The target is a VapC family toxin from a type II toxin-antitoxin system of the DPANN archaea. The site spans a helical stretch, the neighbouring strands and a loop leading into another helix. The binder is a nanobody, numbered sequentially along its chain rather than by an antibody scheme.

Target sequence: MKQKYYLDTCIWRDYYENRSDKFRPLGEWALELLNLIIKNKDEILVSELVIKELGTEYSKGRIKDLFEINGVTILFIPTLQQQRFEAIKLSQKRKVHASDALHAVLARDNKAILVSRDNHFLELLDIVDVKKPEDLI

Starting nanobody: EVQLVESGGGLVQPGGSLRLSCAASGGTSEFYIYGWFRQAPGKEREFVAAILADFDLKAYADSVKGRFTISADNSKNTAYLQMNSLKPEDTAVYYCAKLNVDGGDDWGQGTLVTVSS

This is the structural model for those sequences.
Amino acid sequence: MKQKYYLDTCIWRDYYENRSDKFRPLGEWALELLNLIIKNKDEILVSELVIKELGTEYSKGRIKDLFEINGVTILFIPTLQQQRFEAIKLSQKRKVHASDALHAVLARDNKAILVSRDNHFLELLDIVDVKKPEDLI
Amino acid sequence: EVQLVESGGGLVQPGGSLRLSCAASGGTSEFYIYGWFRQAPGKEREFVAAILADFDLKAYADSVKGRFTISADNSKNTAYLQMNSLKPEDTAVYYCAKLNVDGGDDWGQGTLVTVSS
Repeated sequence: MKQKYYLDTCIWRDYYENRSDKFRPLGEWALELLNLIIKNKDEILVSELVIKELGTEYSKGRIKDLFEINGVTILFIPTLQQQRFEAIKLSQKRKVHASDALHAVLARDNKAILVSRDNHFLELLDIVDVKKPEDLI
Repeated sequence: EVQLVESGGGLVQPGGSLRLSCAASGGTSEFYIYGWFRQAPGKEREFVAAILADFDLKAYADSVKGRFTISADNSKNTAYLQMNSLKPEDTAVYYCAKLNVDGGDDWGQGTLVTVSS
């Protein structure tokens, strides 16, 4: 079976802007993950939430260009009402942002690895498989 | 507030085709995500298809992949569901929805599709 990856917004940004911090080449690690996904013919899942979050920083045209990655399969996944309700409950119970909880619920329900470096997902490891790009490459 | 009106339902034999339409009016026209859902008697409403028209991104339930096609015509504020190779288990009331990431989806009143010999 093909592996499915759900990239949170910061991973898309790291890739697109080739970002780094003091000691970490975050953009290069994101690019290496994308190359691995292409090589293995795996799939990337994109939700409305990811598109909305990208839209706070990028135009629609820029986001469309970002999703036109040669060789990668990008699949749209909608957010359903039951998933939103679960995310709200989870957010309240685990004291995480509702958006983080929704990312986790969407990735879980689509059997995807949630790719993120946000430490807030440590509160959600029993729900979803979370990995950093460098841990997958 | 968005108002949604479905049309195109009816009685069809197995293997046949129908095209449903969903005309939207009112509200703002930002990031329209059209969804089609269906509810068979005695069952919970289930997802069928969705389209994010501005990005030409589509999603389908496994049970309809390869048979149903969602599309949108933004100039008419209308979404369509082309249903081919219909089966008796596709019998349901079909609902159009405008999906909102922050909740508060808008729903049409539904159109009945009956697939029977």

Nothing here is measured in a lab: every structure and every outcome is a computed prediction. Each round makes one or more swaps in the parent sequence, meaning the best design so far, and is compared with it.

## Round 1: D54E

Claim: the D54E variant is a better binder than the parent sequence. Agree or disagree? Disagree; it is predicted to be about equal.

The binder's Asp54, in CDR2, forms a salt bridge with the target's Lys60 and a backbone hydrogen bond to Lys64. The longer glutamate keeps the bridge and rests against Lys60, but drops the hydrogen bond. A flexible lysine can probably meet either acid. Asp54 stays.

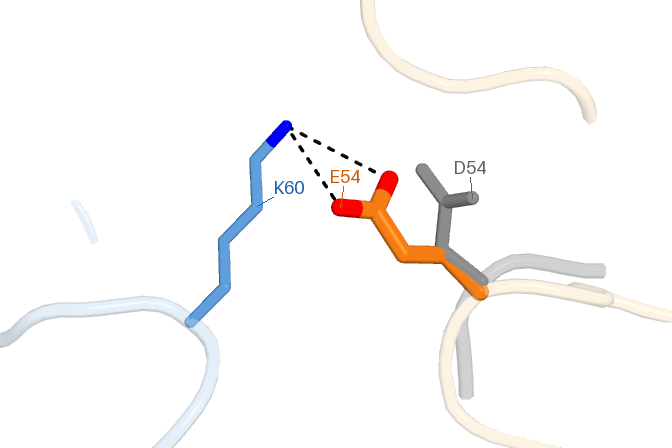
D54E beside the target's Lys60, with the old side chain gray, the new one orange and target residues blue. In every panel, a dashed line is a polar contact in that particular model; a bond that most other predictions lack is treated as absent in the text.

## Round 2: L57W and V101K

Would L57W with V101K hurt how this binder sticks to the target? Yes, the pair is predicted to hurt badly.

In the parent sequence, Leu57 of CDR2 lies against the target's Phe76, while Val101 of CDR3 touches the target's Glu48, Leu49 and Lys52. The variant cannot be placed reliably, so its contacts are unknown. Tryptophan may be too bulky, or lysine may be unwelcome near Lys52, but neither swap can be blamed alone. Both are dropped.

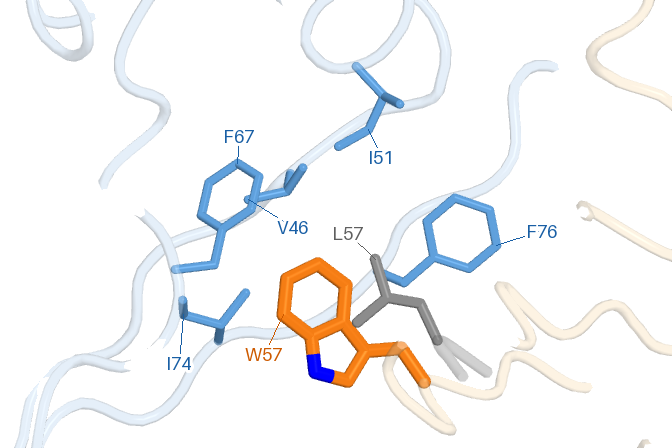
L57W with the target's Val46, Ile51, Phe67, Ile74 and Phe76.

## Round 3: D105N

Verdict on D105N? Detrimental, according to the prediction.

The binder's Asp105, in CDR3, forms a salt bridge with Arg84 on a target helix. Asparagine has a similar shape but no charge, and it finds no lasting partner. Other contacts shift too: the binder's Ala50 and Ala59 leave the target's Pro78, while its Val101 gains a backbone hydrogen bond to Arg84. The lost charge pair is the likeliest cause, and Asp105 is kept.

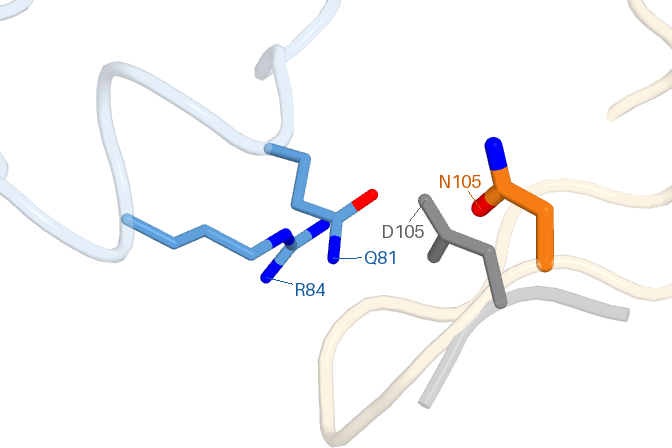
D105N near the target's Gln81 and Arg84.

## Round 4: D54H

Does D54H sacrifice binding strength? Yes, predicted strength falls.

Histidine only grazes the target's Lys60 and Lys64, giving up both the salt bridge and the backbone hydrogen bond. Glutamate also loses that hydrogen bond, at no evident cost, so the negative charge seems to be what matters at binder position 54. The swap is discarded.

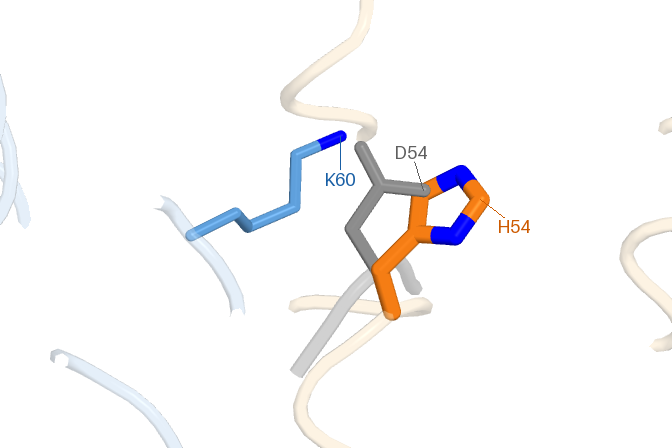
D54H next to the target's Lys60.

## Round 5: F55V

Does the F55V variant lose affinity for the target? Yes, it is expected to lose affinity.

The binder's Phe55, in CDR2, sits against a helical patch made of the target's Ile51, Lys60, Ile63 and Lys64. Lysines can contribute to such a patch because their long stems are nonpolar. Valine reaches only Lys64 and is probably too short to cover this surface, even though the binder's Phe31 picks up Ile63. Phe55 remains.

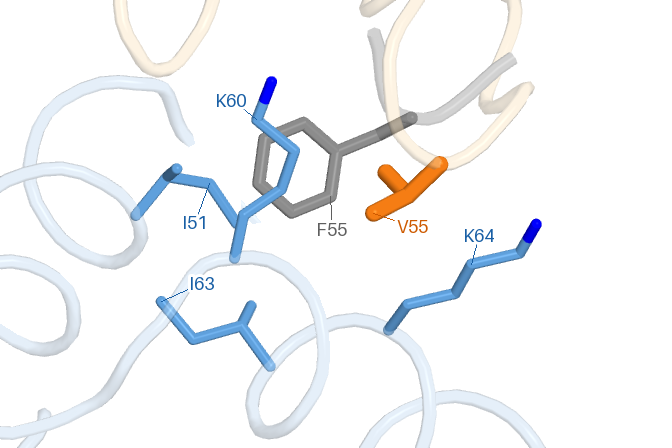
F55V with the target's Ile51, Lys60, Ile63 and Lys64.

## Round 6: A50F and K58V

Should the variant with A50F and K58V be considered a downgrade from the parent sequence? Yes, a predicted downgrade.

Both positions are in CDR2. Phenylalanine at 50 touches the target's loop residue Pro78, just as alanine does, and valine at 58 only brushes the target's Phe76, as lysine does. The contacts do not explain the decline, and the two swaps cannot be separated. Neither is carried forward.

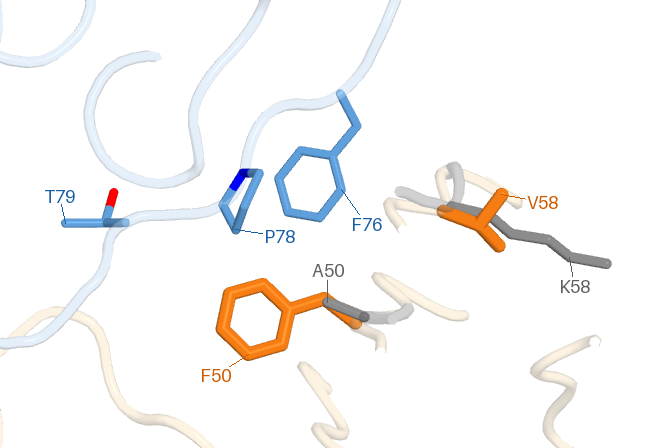
A50F and K58V near the target's Phe76, Pro78 and Thr79.

## Round 7: F55L

Claim: F55L gives a better binder than the parent sequence. Agree or disagree? Disagree; the two are modelled as about equal.

Leucine holds on to the target's Ile51, Lys60 and Lys64, though it misses Ile63, and the neighbouring binder Asp54 loses its backbone hydrogen bond. Set beside valine, this suggests that position 55 needs nonpolar reach more than an aromatic ring. With nothing gained, Phe55 stays.

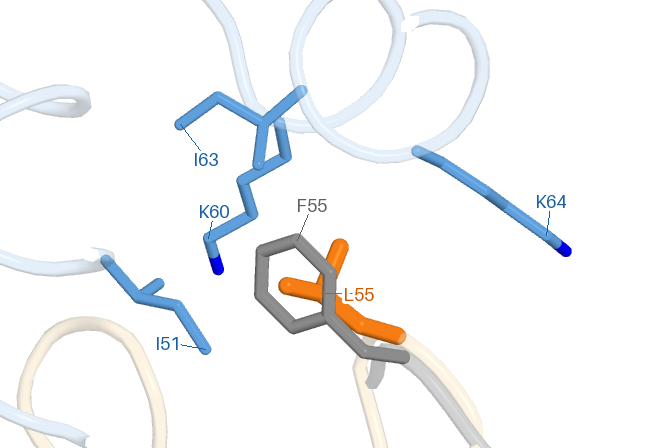
F55L with the target's Ile51, Lys60, Ile63 and Lys64.

## Round 8: D102E

Would D102E weaken the binder's hold? No, it is predicted to have no real effect.

The binder's Asp102, in CDR3, forms a salt bridge with the target's helical Lys52, and glutamate does the same. As at position 54, the lysine appears to accommodate an acid of either length. The parent sequence is unchanged.

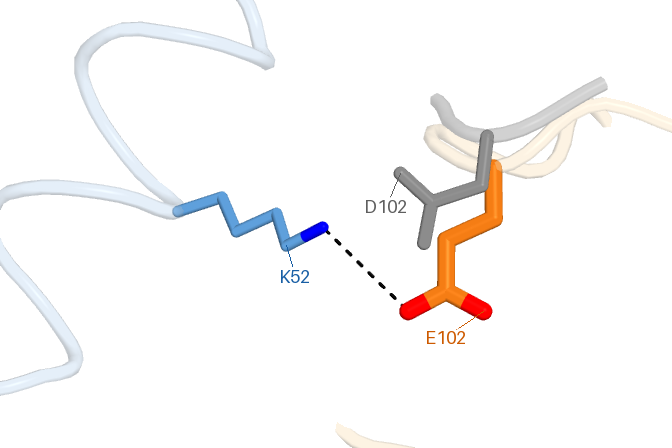
D102E beside the target's Lys52.

## Round 9: F31Y and L52S

Verdict on F31Y with L52S? Beneficial, as computed.

In CDR1, Tyr31 keeps phenylalanine's contacts with the target's Ile51 and Lys60 and adds Gly55. In CDR2, the small, polar Ser52 still touches the target's Phe76, as leucine does. The binder's Leu57 now reaches the target's Phe67, and contact with the target's Lys52 shifts from Val101 toward Asp102. A smaller residue at 52 may let CDR2 settle differently, but this round cannot credit either swap alone. Both enter the parent sequence.

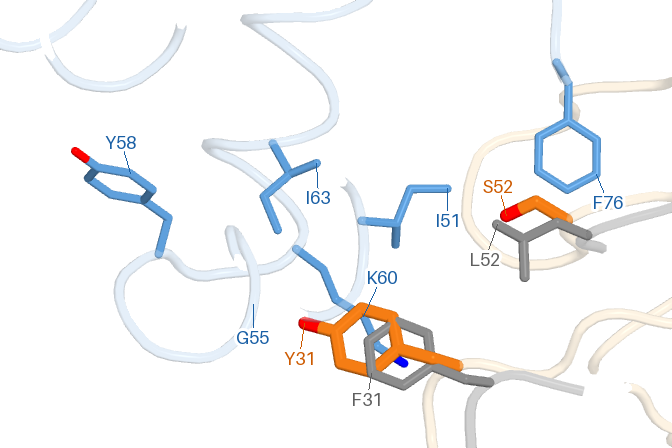
F31Y and L52S with the target's Ile51, Gly55, Tyr58, Lys60, Ile63 and Phe76.

## Round 10: F55V

Does F55V sacrifice binding strength in this new parent sequence? Yes, modelled strength drops.

Here the binder's Phe55 touches the target's Phe67 as well as its earlier partners. Valine retains Ile51, Ile63 and Lys64 but misses Lys60 and Phe67, and the binder's Ala59 slips off Pro78. A loss in both backgrounds supports the idea that valine is too small for this patch. Phe55 is retained.

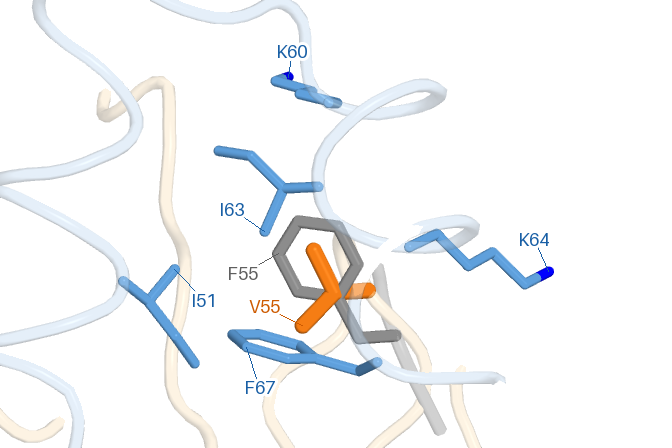
F55V with the target's Ile51, Lys60, Ile63, Lys64 and Phe67.

## Round 11: G103R

Does the G103R variant lose affinity for the target? No, it is predicted to gain affinity.

The binder's Gly103, in CDR3, just skims the target's Arg84, and arginine makes no stable contact with the target. The only addition is between the binder's Ala50 and the target's Phe76, so the contacts leave the gain largely unexplained. Replacing a flexible glycine might steady the loop, but that is conjecture. Arg103 is carried forward.

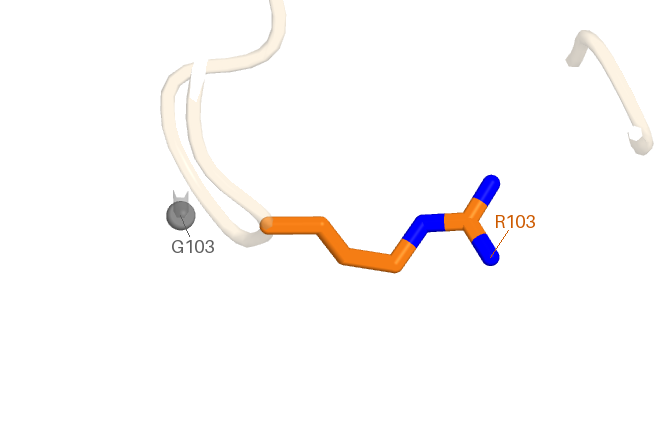
G103R, with no target residue close enough to be drawn.

## Round 12: I33T

Is the I33T variant a downgrade from the parent sequence? No, it is a predicted upgrade.

The binder's Ile33, in CDR1, lies against the target's Glu48 and Phe76. Threonine keeps both contacts and adds a hydrogen bond to Glu48. It probably suits this mixed surface because it offers a hydroxyl to the acid while retaining a methyl group for packing. The binder's Asn100 also gains a backbone hydrogen bond to the target's Arg84, although some contacts lapse, including that of Phe55 with the target's Phe67. Thr33 joins the parent sequence.

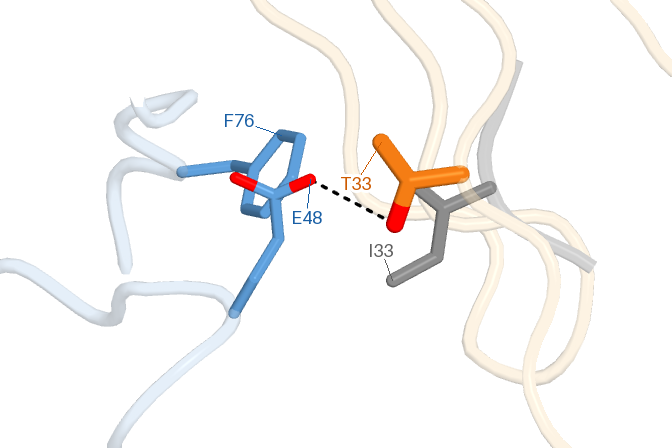
I33T with the target's Glu48 and Phe76.

## Round 13: Y31F

Claim: returning to phenylalanine with Y31F makes a better binder. Agree or disagree? Disagree; the prediction is about level.

Either ring rests on the target's Ile51 and Lys60, and phenylalanine also touches Ile63. The tyrosine hydroxyl therefore seems dispensable. This hints that L52S matters more in round 9, although the background has changed since then. Tyr31 stays.

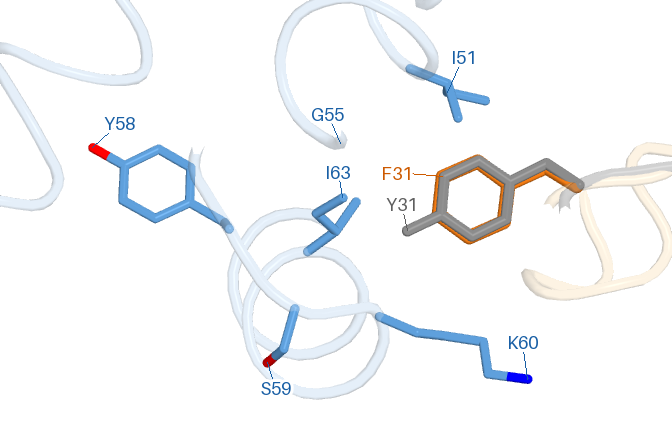
Y31F with the target's Ile51, Gly55, Tyr58, Ser59, Lys60 and Ile63.

## Round 14: L57I

Would L57I hurt how the binder sticks? Yes, it is expected to hurt.

The binder's Leu57 lies against the target's Phe67 and Phe76. Isoleucine keeps both and adds Val46, and further contacts appear elsewhere, so the contacts do not account for the loss. Branching closer to the backbone may fit this part of CDR2 less well. Leu57 is kept.

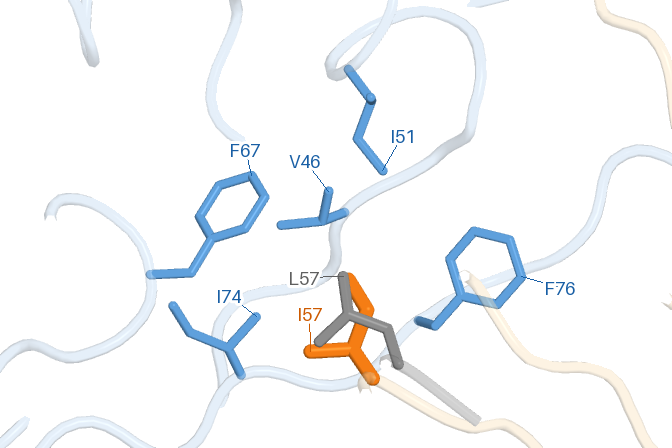
L57I with the target's Val46, Ile51, Phe67, Ile74 and Phe76.

## Round 15: L99F

Verdict on L99F? Strongly detrimental, by prediction.

The binder's Leu99, in CDR3, sits at the edge of contact with the target's Glu48, Pro78 and Thr79. Phenylalanine presses against Glu48, while the binder's Thr33 loses its hydrogen bond to that residue and its Ala50 and Ala59 leave Pro78. The larger ring probably crowds the centre of the interface, which a few gains at the edges do not offset. The swap is dropped.

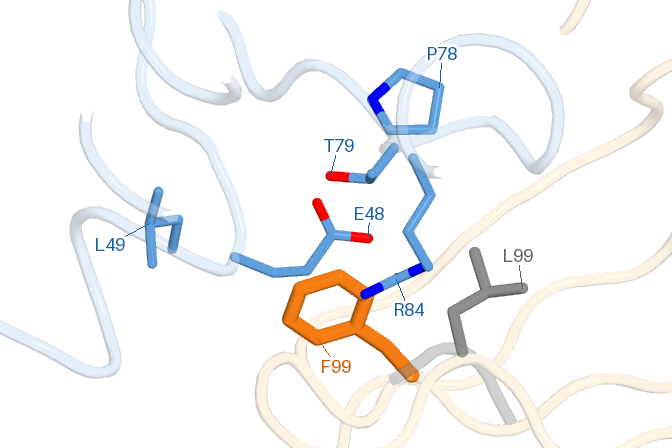
L99F with the target's Glu48, Leu49, Pro78, Thr79 and Arg84.

## The resulting design

The best design carries F31Y, I33T, L52S and G103R. It is predicted to bind far better than the starting nanobody, with a confidently modelled interface.

Final sequence: EVQLVESGGGLVQPGGSLRLSCAASGGTSEYYTYGWFRQAPGKEREFVAAISADFDLKAYADSVKGRFTISADNSKNTAYLQMNSLKPEDTAVYYCAKLNVDRGDDWGQGTLVTVSS

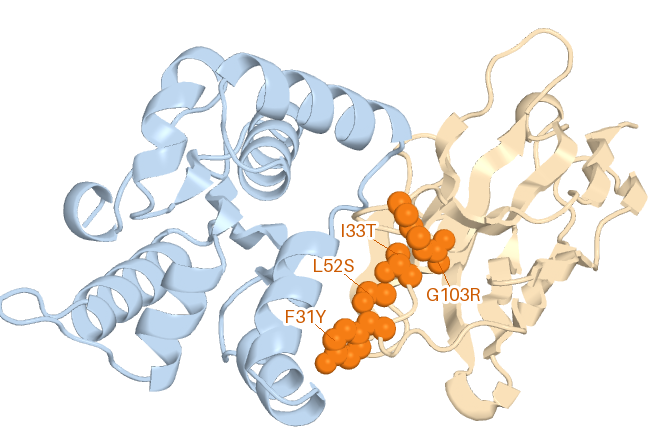
The whole final complex, with the target pale blue, the binder pale orange and side chains that differ from the start as orange spheres.

## What this target wants

The predictions favor acids facing the target's basic residues: Asp or Glu at binder position 54 for Lys60, either one at 102 for Lys52, and Asp at 105 for Arg84. They also favor threonine at 33, where it can hydrogen-bond to the target's Glu48.

For nonpolar contact, they favor Phe or Leu at binder position 55 and an aromatic ring at 31, both over the target's Ile51 and Lys60, with leucine at 57 against Phe67 and Phe76. The binder's Phe47, Ala50, Ser52 and Ala59 cover the target's Phe76 and Pro78, its Phe37 meets Leu80, and its Val101 meets Glu48 and Leu49, though none of these is varied alone. Arg103 is favored for reasons that remain unclear.

The predictions argue against removing the charge at 54 or 105, shrinking 55 to valine, using isoleucine at 57 or enlarging 99 to phenylalanine. L57W with V101K and A50F with K58V are disfavored as pairs, with the individual swaps unresolved.